A binder for the DUF1018 domain-containing protein of a Deltaproteobacteria bacterium faced a mixed chemical problem. The largely helical site placed aromatic and aliphatic side chains close to lysine, arginine and glutamate, so any partner had to cover nonpolar surface while accommodating charge.

The target sequence, possibly one domain of the protein, was: MEINNRQKKLIHVLTGALKMPDEDYRGLLRRWFDVDTCLKLNYGQAEVMIQRLRYIAEKTGKWKHSEGNKAKYDDLGDREGFASPRQLRKIEAMWCDVSYQPDQETKLRALNKFIYGFFHVSNIRFLEDWQARKIMRALQEMKEHPATRRRLAI

The starting sequence of the 70-residue minibinder was: NEEEEEDIELLYFAMAFMLKNAAEVLRTNELSPGEKEKKKKQLEEMLKEFKEVKVEYRELKERRERRRKQ

Predicted starting complex, target first:
Amino acid sequence: MEINNRQKKLIHVLTGALKMPDEDYRGLLRRWFDVDTCLKLNYGQAEVMIQRLRYIAEKTGKWKHSEGNKAKYDDLGDREGFASPRQLRKIEAMWCDVSYQPDQETKLRALNKFIYGFFHVSNIRFLEDWQARKIMRALQEMKEHPATRRRLAI
Amino acid sequence: NEEEEEDIELLYFAMAFMLKNAAEVLRTNELSPGEKEKKKKQLEEMLKEFKEVKVEYRELKERRERRRKQ
């Protein structure tokens, strides 16, 4: 699903409120999503961009210059009650190991559909810590022959 | 307990979701005969394991229904 007008406007409002230089804005798009304009973001990527900009606005009130290279989701930082960046990366890795979809992009789209189907959370970035732990347990069970292992673990 | 019941529900949902996806991929994607056979074997293995999870899920639903009617 592509970026919608609400998301475009909100990104503009947030970058404006932060007084983010255009070069830094373009740098974030390139670094985080490998695109040169927000028009090339999909819906999920735009939600991620928005949530991170809101977090920065809440914590600092203004933009600080770009950090160095960070692992995926590290920009979310420590959010009380939410899944950590390490948990989110682990979920994606475990999902890609068990998914039948042909490529990584399709696998990750299916992951978001799965998360929405069970928890009604629109994007992996919005998972709470307890939800992420349950997902990781279920994915681990699927990888390691859950019926046999569950019987032995008891 | 309620947490264990939720874990069973999520496992059931995840396996059902993966089986549905696997069946669709086998039907709609152009795979070589070798790739198709490999994925069919993986699917058959997951179906065997899913049978056990499905029994647990059914028993869970029956326990919840009995509690609701009491």
């Amino acid at each position: 699903m592509e970026i919608n007008n609400r998301q475009k406007k909100l990104i503009h409002v947030l970058t404006g409120a932060l007084k983010m230089p255009d070069e830094d804005y373009r740098g974030l798009l390139r670094r985080w999503f490998d695109v040169d304009t927000c028009l090339k973001l999909n819906y999920g990527q735009a939600e991620v961009m928005i949530q991170r900009l809101r977090y920065i606005a809440e914590k600092t009130g203004k933009w600080k210059h770009s950090e160095g290279n960070k692992a995926k989701y590290d920009d979310l930082g420590d959010r009380e009650g939410f899944a950590s960046p390490r948990q989110l990366r682990k979920i994606e890795a475990m999902w890609c190991d068990v998914s039948y979809q042909p490529d990584q992009e399709t696998k990750l789209r299916a992951l978001n559909k799965f998360i929405y189907g069970f928890f009604h959370v629109s994007n992996i970035r919005f998972l709470e810590d307890w939800q992420a732990r349950k997902i990781m347990r279920a994915l681990q069970e699927m990888k390691e022959h859950p019926a046999t292992r569950r019987r032995l673990a008891i | 307990n309620e947490e264990e019941e939720e874990d069973i529900e999520l496992l059931y949902f995840a396996m059902a979701f993966m089986l549905k996806n696997a069946a669709e991929v086998l039907r709609t994607n152009e795979l070589s005969p070798g790739e198709k056979e490999k994925k069919k074997k993986q699917l058959e293995e997951m179906l065997k394991e899913f049978k056990e999870v499905k029994v647990e899920y059914r028993e869970l639903k029956e326990r919840r229904e009995r509690r609701r009617k009491q």

All structures, and all judgments of whether a substitution strengthened, weakened or preserved binding, came from computation rather than experiment. Below, residues numbered up to 70 belong to the binder and higher numbers to the target. Each design was compared with the parent sequence, the best found up to that point.

## Design 1: F13L and N29L

Phe13, in the binder's first helix, rested on the target's Phe114, Gly117 and Phe118, while Asn29, in a loop, grazed Pro102. Compared with the parent sequence, the binder carrying F13L and N29L showed a predicted loss of affinity. No reliable complex emerged. Leucine may have covered the aromatic patch less well, although the two substitutions could not be separated here.

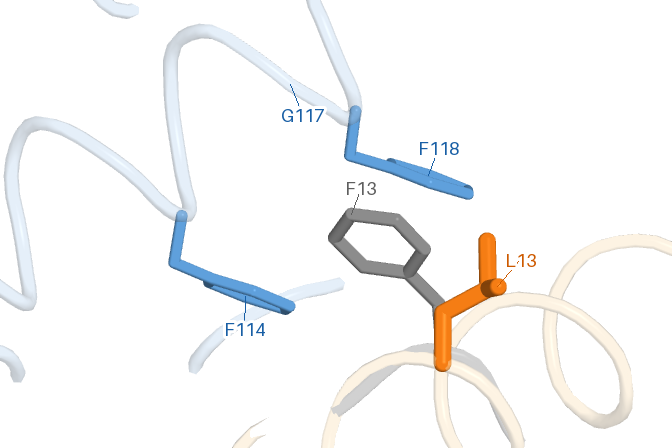
F13L is shown with the old side chain in gray, the new one in orange, and the target's Phe114, Gly117 and Phe118 in blue. Dashes in these pictures mark polar contacts in a single prediction; the description keeps to bonds found in a majority of the models.

## Design 2: D7I

Asp7, in the first helix, formed salt bridges with the target's Lys134 and Arg137. Its replacement by isoleucine was computed to destabilize binding, and the binder could not be placed with confidence. The likely cause was the loss of a carboxylate that had complemented these positive charges.

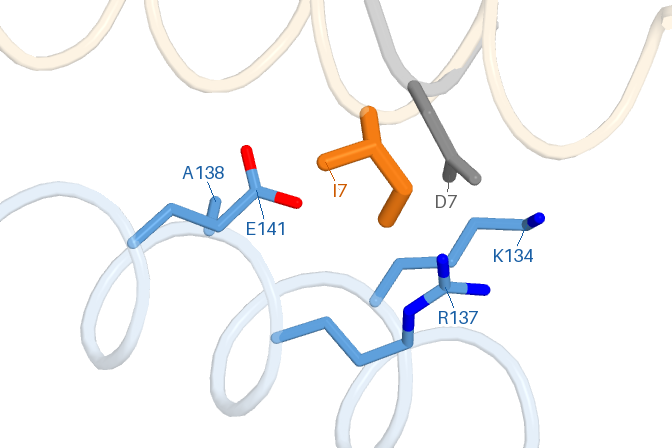
D7I is shown with the target's Lys134, Arg137, Ala138 and Glu141.

## Design 3: K39E

Lys39, in the second helix, only brushed the target's Tyr100. The K39E variant was expected to be about as able to bind as the parent sequence. Glu39 formed a salt bridge with Lys134, but in a different binding arrangement, so this was not simply an addition to the existing interface. The substitution was not kept.

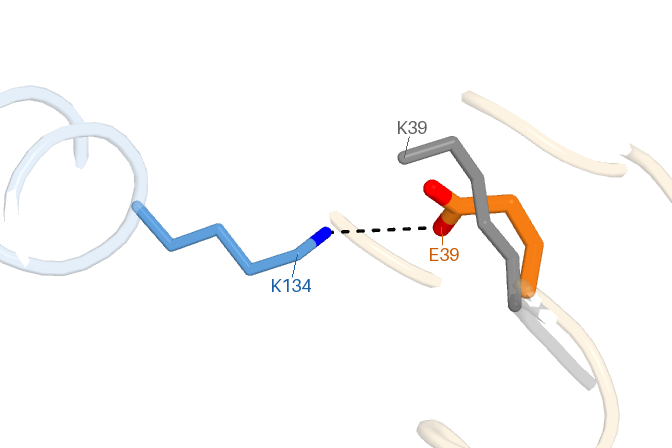
K39E is shown with the target's Lys134, the old binder being laid onto the new pose.

## Design 4: F17M and Q42G

Phe17, in the first helix, lay against the target's Trp95, Ala110, Lys113 and Phe114; Gln42, in the second, scarcely reached Tyr100. With F17M and Q42G, predicted affinity fell sharply, and no dependable structure of the complex was obtained. Flexible methionine may have been a poor substitute for a flat ring, and glycine may also have weakened the second helix.

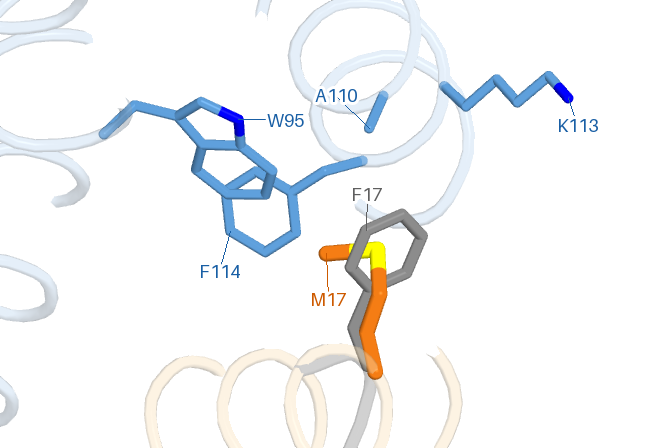
F17M is shown with the target's Trp95, Ala110, Lys113 and Phe114, the variant being laid onto the earlier design's pose.

## Design 5: E3K and E52L

Glu3, near the start of the first helix, made a backbone hydrogen bond with the target's Lys134. Glu52, in the second helix, had no persistent partner. Together, E3K and E52L were predicted to be destabilizing for binding, and the binder's placement became uncertain. Lysine near Lys134 and Arg137 could have been repelled, but a contribution from Leu52 could not be excluded.

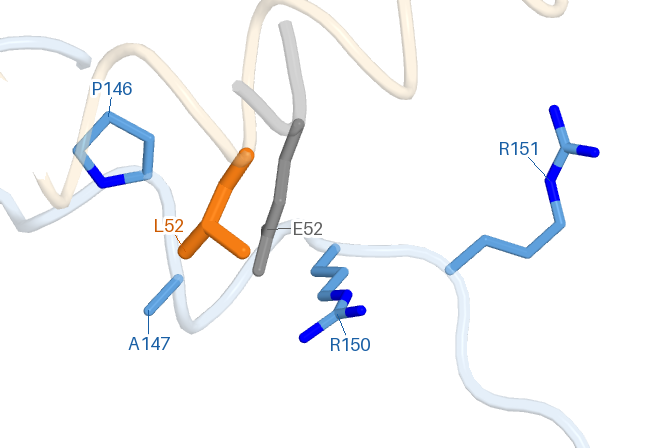
E52L is shown with the target's Pro146, Ala147, Arg150 and Arg151.

## Design 6: E3Y and F17L

These substitutions replaced Glu3, with its backbone bond to the target's Lys134, and Phe17, which lay beside Trp95 and Phe114. The variant was expected to be far less able to bind, and it yielded no trustworthy complex. As in design 4, a large loss accompanied removal of the Phe17 ring, which suggested a need for that shape without isolating it.

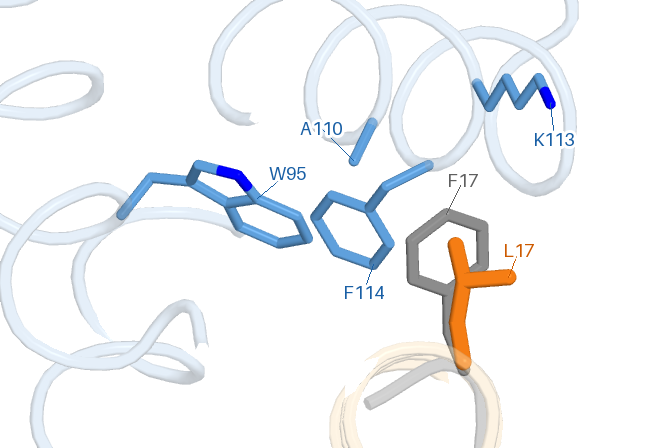
F17L is shown with the target's Trp95, Ala110, Lys113 and Phe114.

## Design 7: M18E

Met18, in the first helix, nestled among the target's Trp95, Val98, Ser99 and Met142. Relative to the parent sequence, the binder carrying M18E lost predicted affinity, and its position on the target was unresolved. Burying a charge among these mostly nonpolar neighbors probably cost too much in lost hydration.

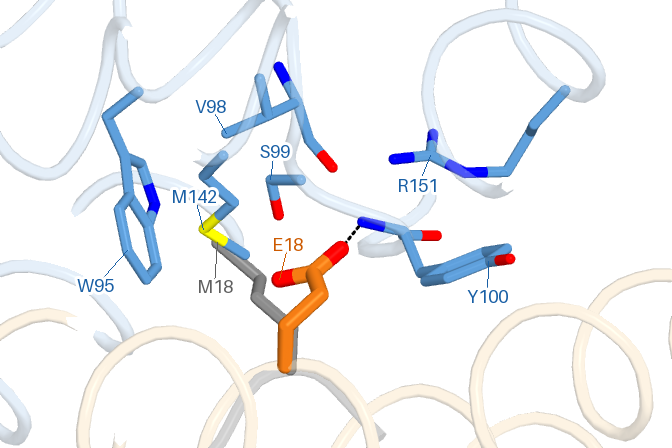
M18E is shown with the target's Trp95, Val98, Ser99, Tyr100, Met142 and Arg151.

## Design 8: E56V

Glu56, in the second helix, made no lasting contact with the target. Its replacement by valine was computed to stabilize binding. Val56 packed against the target's Leu152, as did the binder's Ile8, suggesting that a small hydrophobic cluster had formed at the edge of the site. This design became the parent sequence.

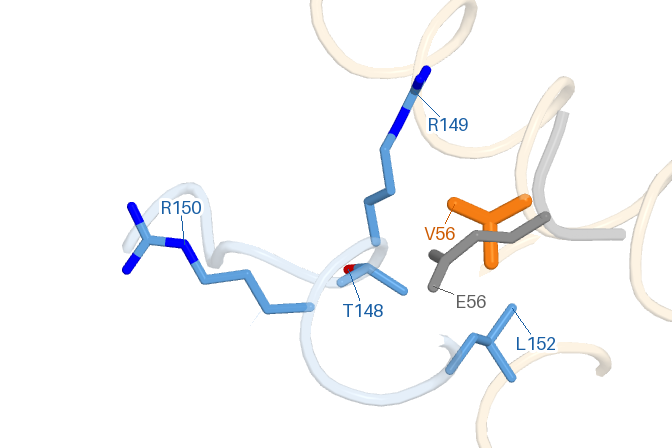
E56V is shown with the target's Thr148, Arg149, Arg150 and Leu152.

## Design 9: N21D

Asn21, in the first helix, lightly touched the target's Gln101 and Ala110. The N21D variant was predicted to be better able to bind. Asp21 packed against Gln101 and hydrogen-bonded to it, plausibly because a carboxylate is a strong acceptor for an amide. The contacts of Ile8 and Val56 with Leu152 disappeared, so that cluster was apparently dispensable. N21D was carried forward alongside E56V.

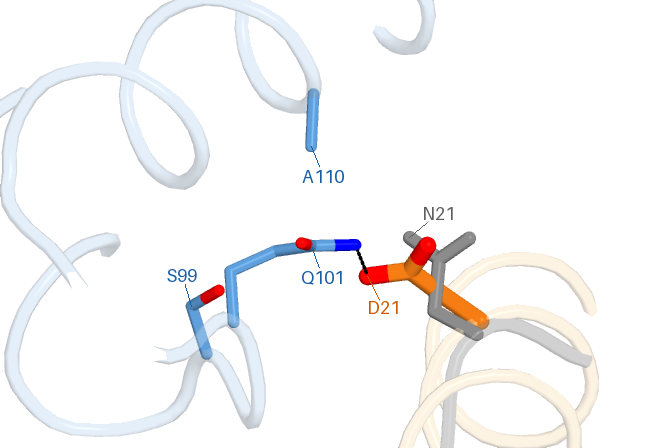
N21D is shown with the target's Ser99, Gln101 and Ala110.

## Design 10: L10F

Leu10, in the first helix, sat in a pocket formed by the target's Phe114, Phe118, Phe119, Lys134, Ile135 and Ala138. With L10F, the binder showed a loss of computed affinity. Phe10 reached the same residues, but Glu6 lost its packing on Lys134, Glu9 on Phe118, and Phe13 on Phe114. The larger ring probably propped the helix away from the surface.

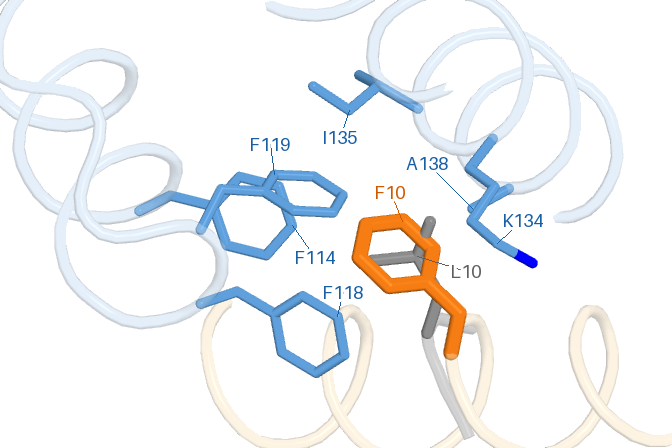
L10F is shown with the target's Phe114, Phe118, Phe119, Lys134, Ile135 and Ala138.

## Design 11: E6P

Glu6, in the first helix, lay against the target's Lys134 and formed a salt bridge with it. The predicted effect of E6P was to destabilize binding. Pro6 touched Arg137 and Glu141 instead. Glu4 gained a backbone hydrogen bond to Arg137, Asp7 packed on Lys134 and Ile8 on Leu152, but Asp7 lost its salt bridge to Arg137. Proline, lacking both charge and a backbone NH, probably distorted this end of the helix at the expense of ion pairing.

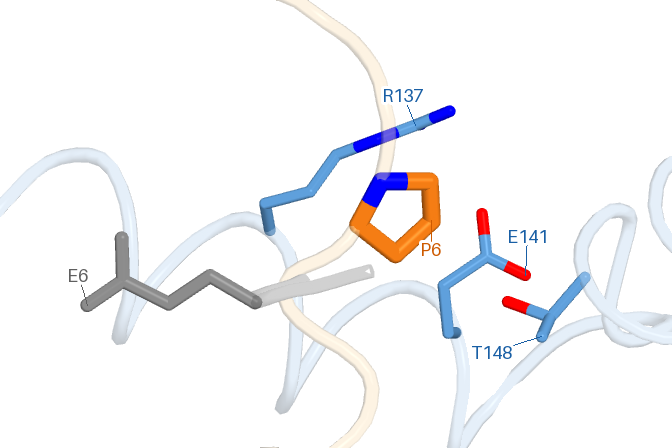
E6P is shown with the target's Arg137, Glu141 and Thr148, the old binder being laid onto the new pose.

## Design 12: E9A and E49D

Glu9, in the first helix, leaned on the target's Phe118, and Glu49, in the second, was salt-bridged to Arg149. The variant with E9A and E49D was expected to bind about as well as the parent sequence. Ala9 still touched Phe118, while Asp49 packed against and hydrogen-bonded to His145. One polar partner seemed to have replaced another, and neither substitution was retained.

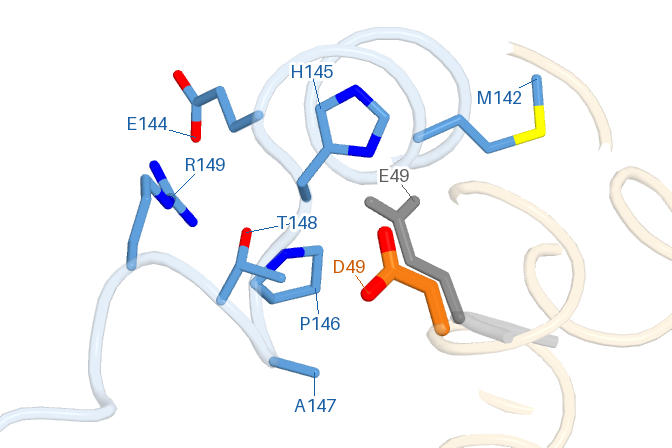
E49D is shown with the target's Met142, Glu144, His145, Pro146, Ala147, Thr148 and Arg149.

## Design 13: A14S and F17H

In the first helix, Ala14 touched the target's Phe114, and Phe17 spanned Trp95, Ala110, Lys113 and Phe114. The binder carrying A14S and F17H showed a large predicted loss of affinity, with no credible bound arrangement. Both substitutions brought polar atoms onto a hydrophobic face, where even histidine's aromatic ring may have been poorly suited.

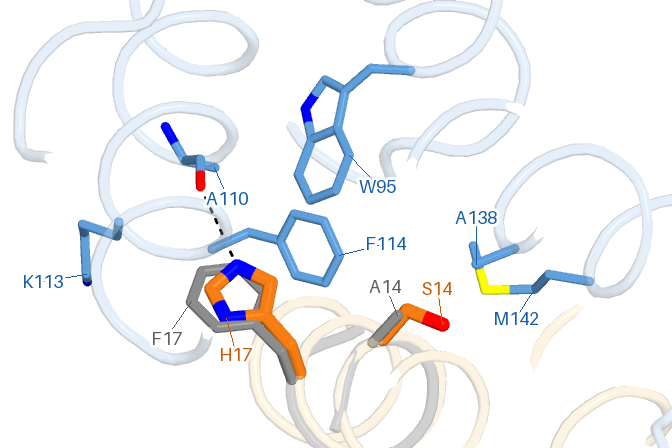
F17H and A14S are shown with the target's Trp95, Ala110, Lys113, Phe114, Ala138 and Met142.

## Design 14: F13Y

Phe13 covered the target's Phe114, Gly117 and Phe118. Its replacement by tyrosine was computed to be roughly neutral for binding. Tyr13 kept the same partners, suggesting that the ring did the work and the hydroxyl was merely tolerated. The parent sequence stayed unchanged.

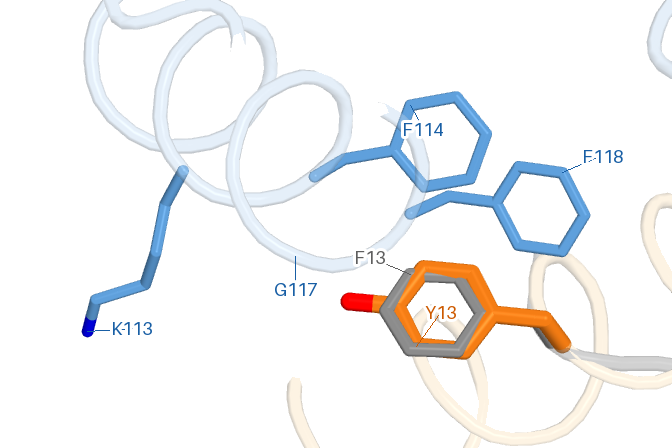
F13Y is shown with the target's Lys113, Phe114, Gly117 and Phe118.

## Design 15: M18N and Q42N

Met18 contacted the target's Trp95, Val98, Ser99 and Met142, whereas Gln42 only skimmed Tyr100. Together, M18N and Q42N were predicted to leave the binder better able to bind, and both were kept.

Asn18 hydrogen-bonded to the Val98 backbone and still touched Met142. Asn42 hydrogen-bonded to Tyr100 and the Ala147 backbone and packed against Arg151. Ala14 reached Met142, Met15 reached His145, and Glu49 bonded to the Ala147 backbone, although Asp21 lost its packing on Gln101 and Leu43 its backbone bond to Tyr100. Unlike glutamate at position 18, asparagine was neutral and could donate a hydrogen bond, which may explain why it was accommodated. Neither substitution could be credited alone.

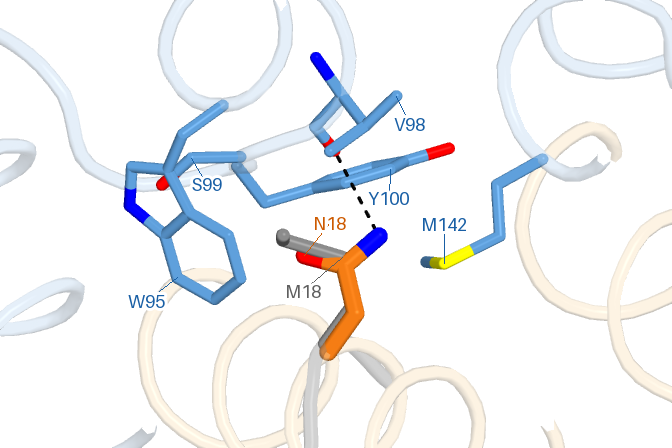
M18N is shown with the target's Trp95, Val98, Ser99, Tyr100 and Met142.

## Design 16: F13L

Phe13, still resting on the target's Phe114, Gly117 and Phe118, was now replaced by leucine alone. Compared with the parent sequence, the binder lost predicted affinity. Leu13 kept only Phe118. Asn18 gained contact with Trp95 but lost its bond to Val98, while the Glu3 backbone bond to Lys134 and the Met15 contact with His145 also vanished. Given the tolerance for tyrosine, this patch appeared to favor a broad aromatic ring.

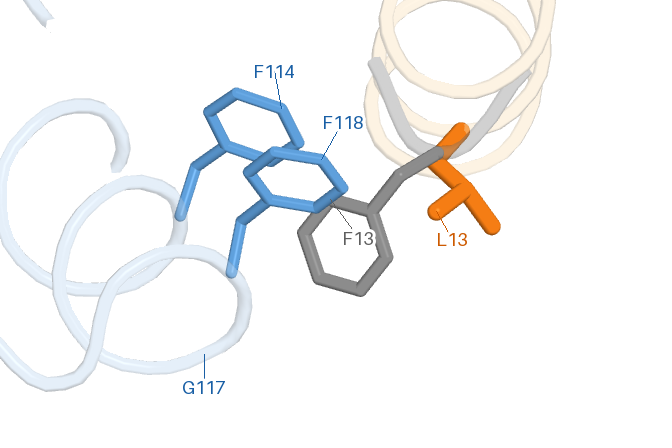
F13L is shown with the target's Phe114, Gly117 and Phe118.

## What the predictions favored

The best binder was design 15, which carried M18N, N21D, Q42N and E56V and was predicted to bind far better than the starting sequence, with a confidently modelled interface.

Its sequence was: NEEEEEDIELLYFAMAFNLKDAAEVLRTNELSPGEKEKKKKNLEEMLKEFKEVKVVYRELKERRERRRKQ

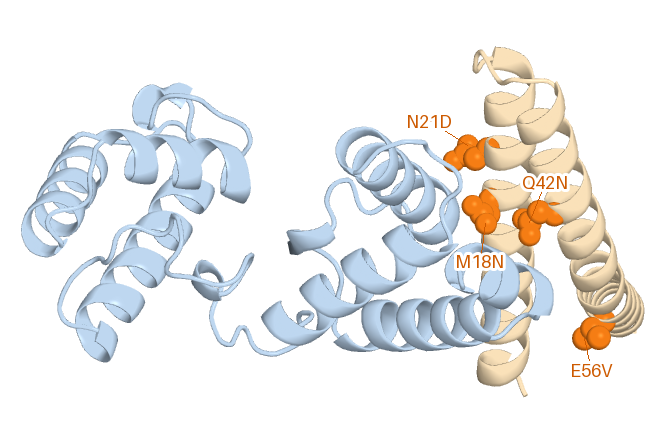
The final complex is shown with the target in pale blue, the binder in pale orange, and side chains that differ from the start as orange spheres.

The predictions favored a hydrophobic face on the binder's first helix: leucine at position 10, phenylalanine or tyrosine at 13, and probably alanine at 14 and phenylalanine at 17, though those two were never changed alone. Acidic residues at 6 and 7 suited the target's Lys134 and Arg137. Beyond this core, the predictions favored aspartate at 21 facing Gln101, paired asparagines at 18 and 42 bonding to Val98, Tyr100 and Ala147, and valine at 56, although its Leu152 contact did not persist.

They disfavored proline at 6, isoleucine at 7, extra bulk at 10, leucine at 13 and glutamate at 18. The largest predicted losses all came in designs that replaced Phe17.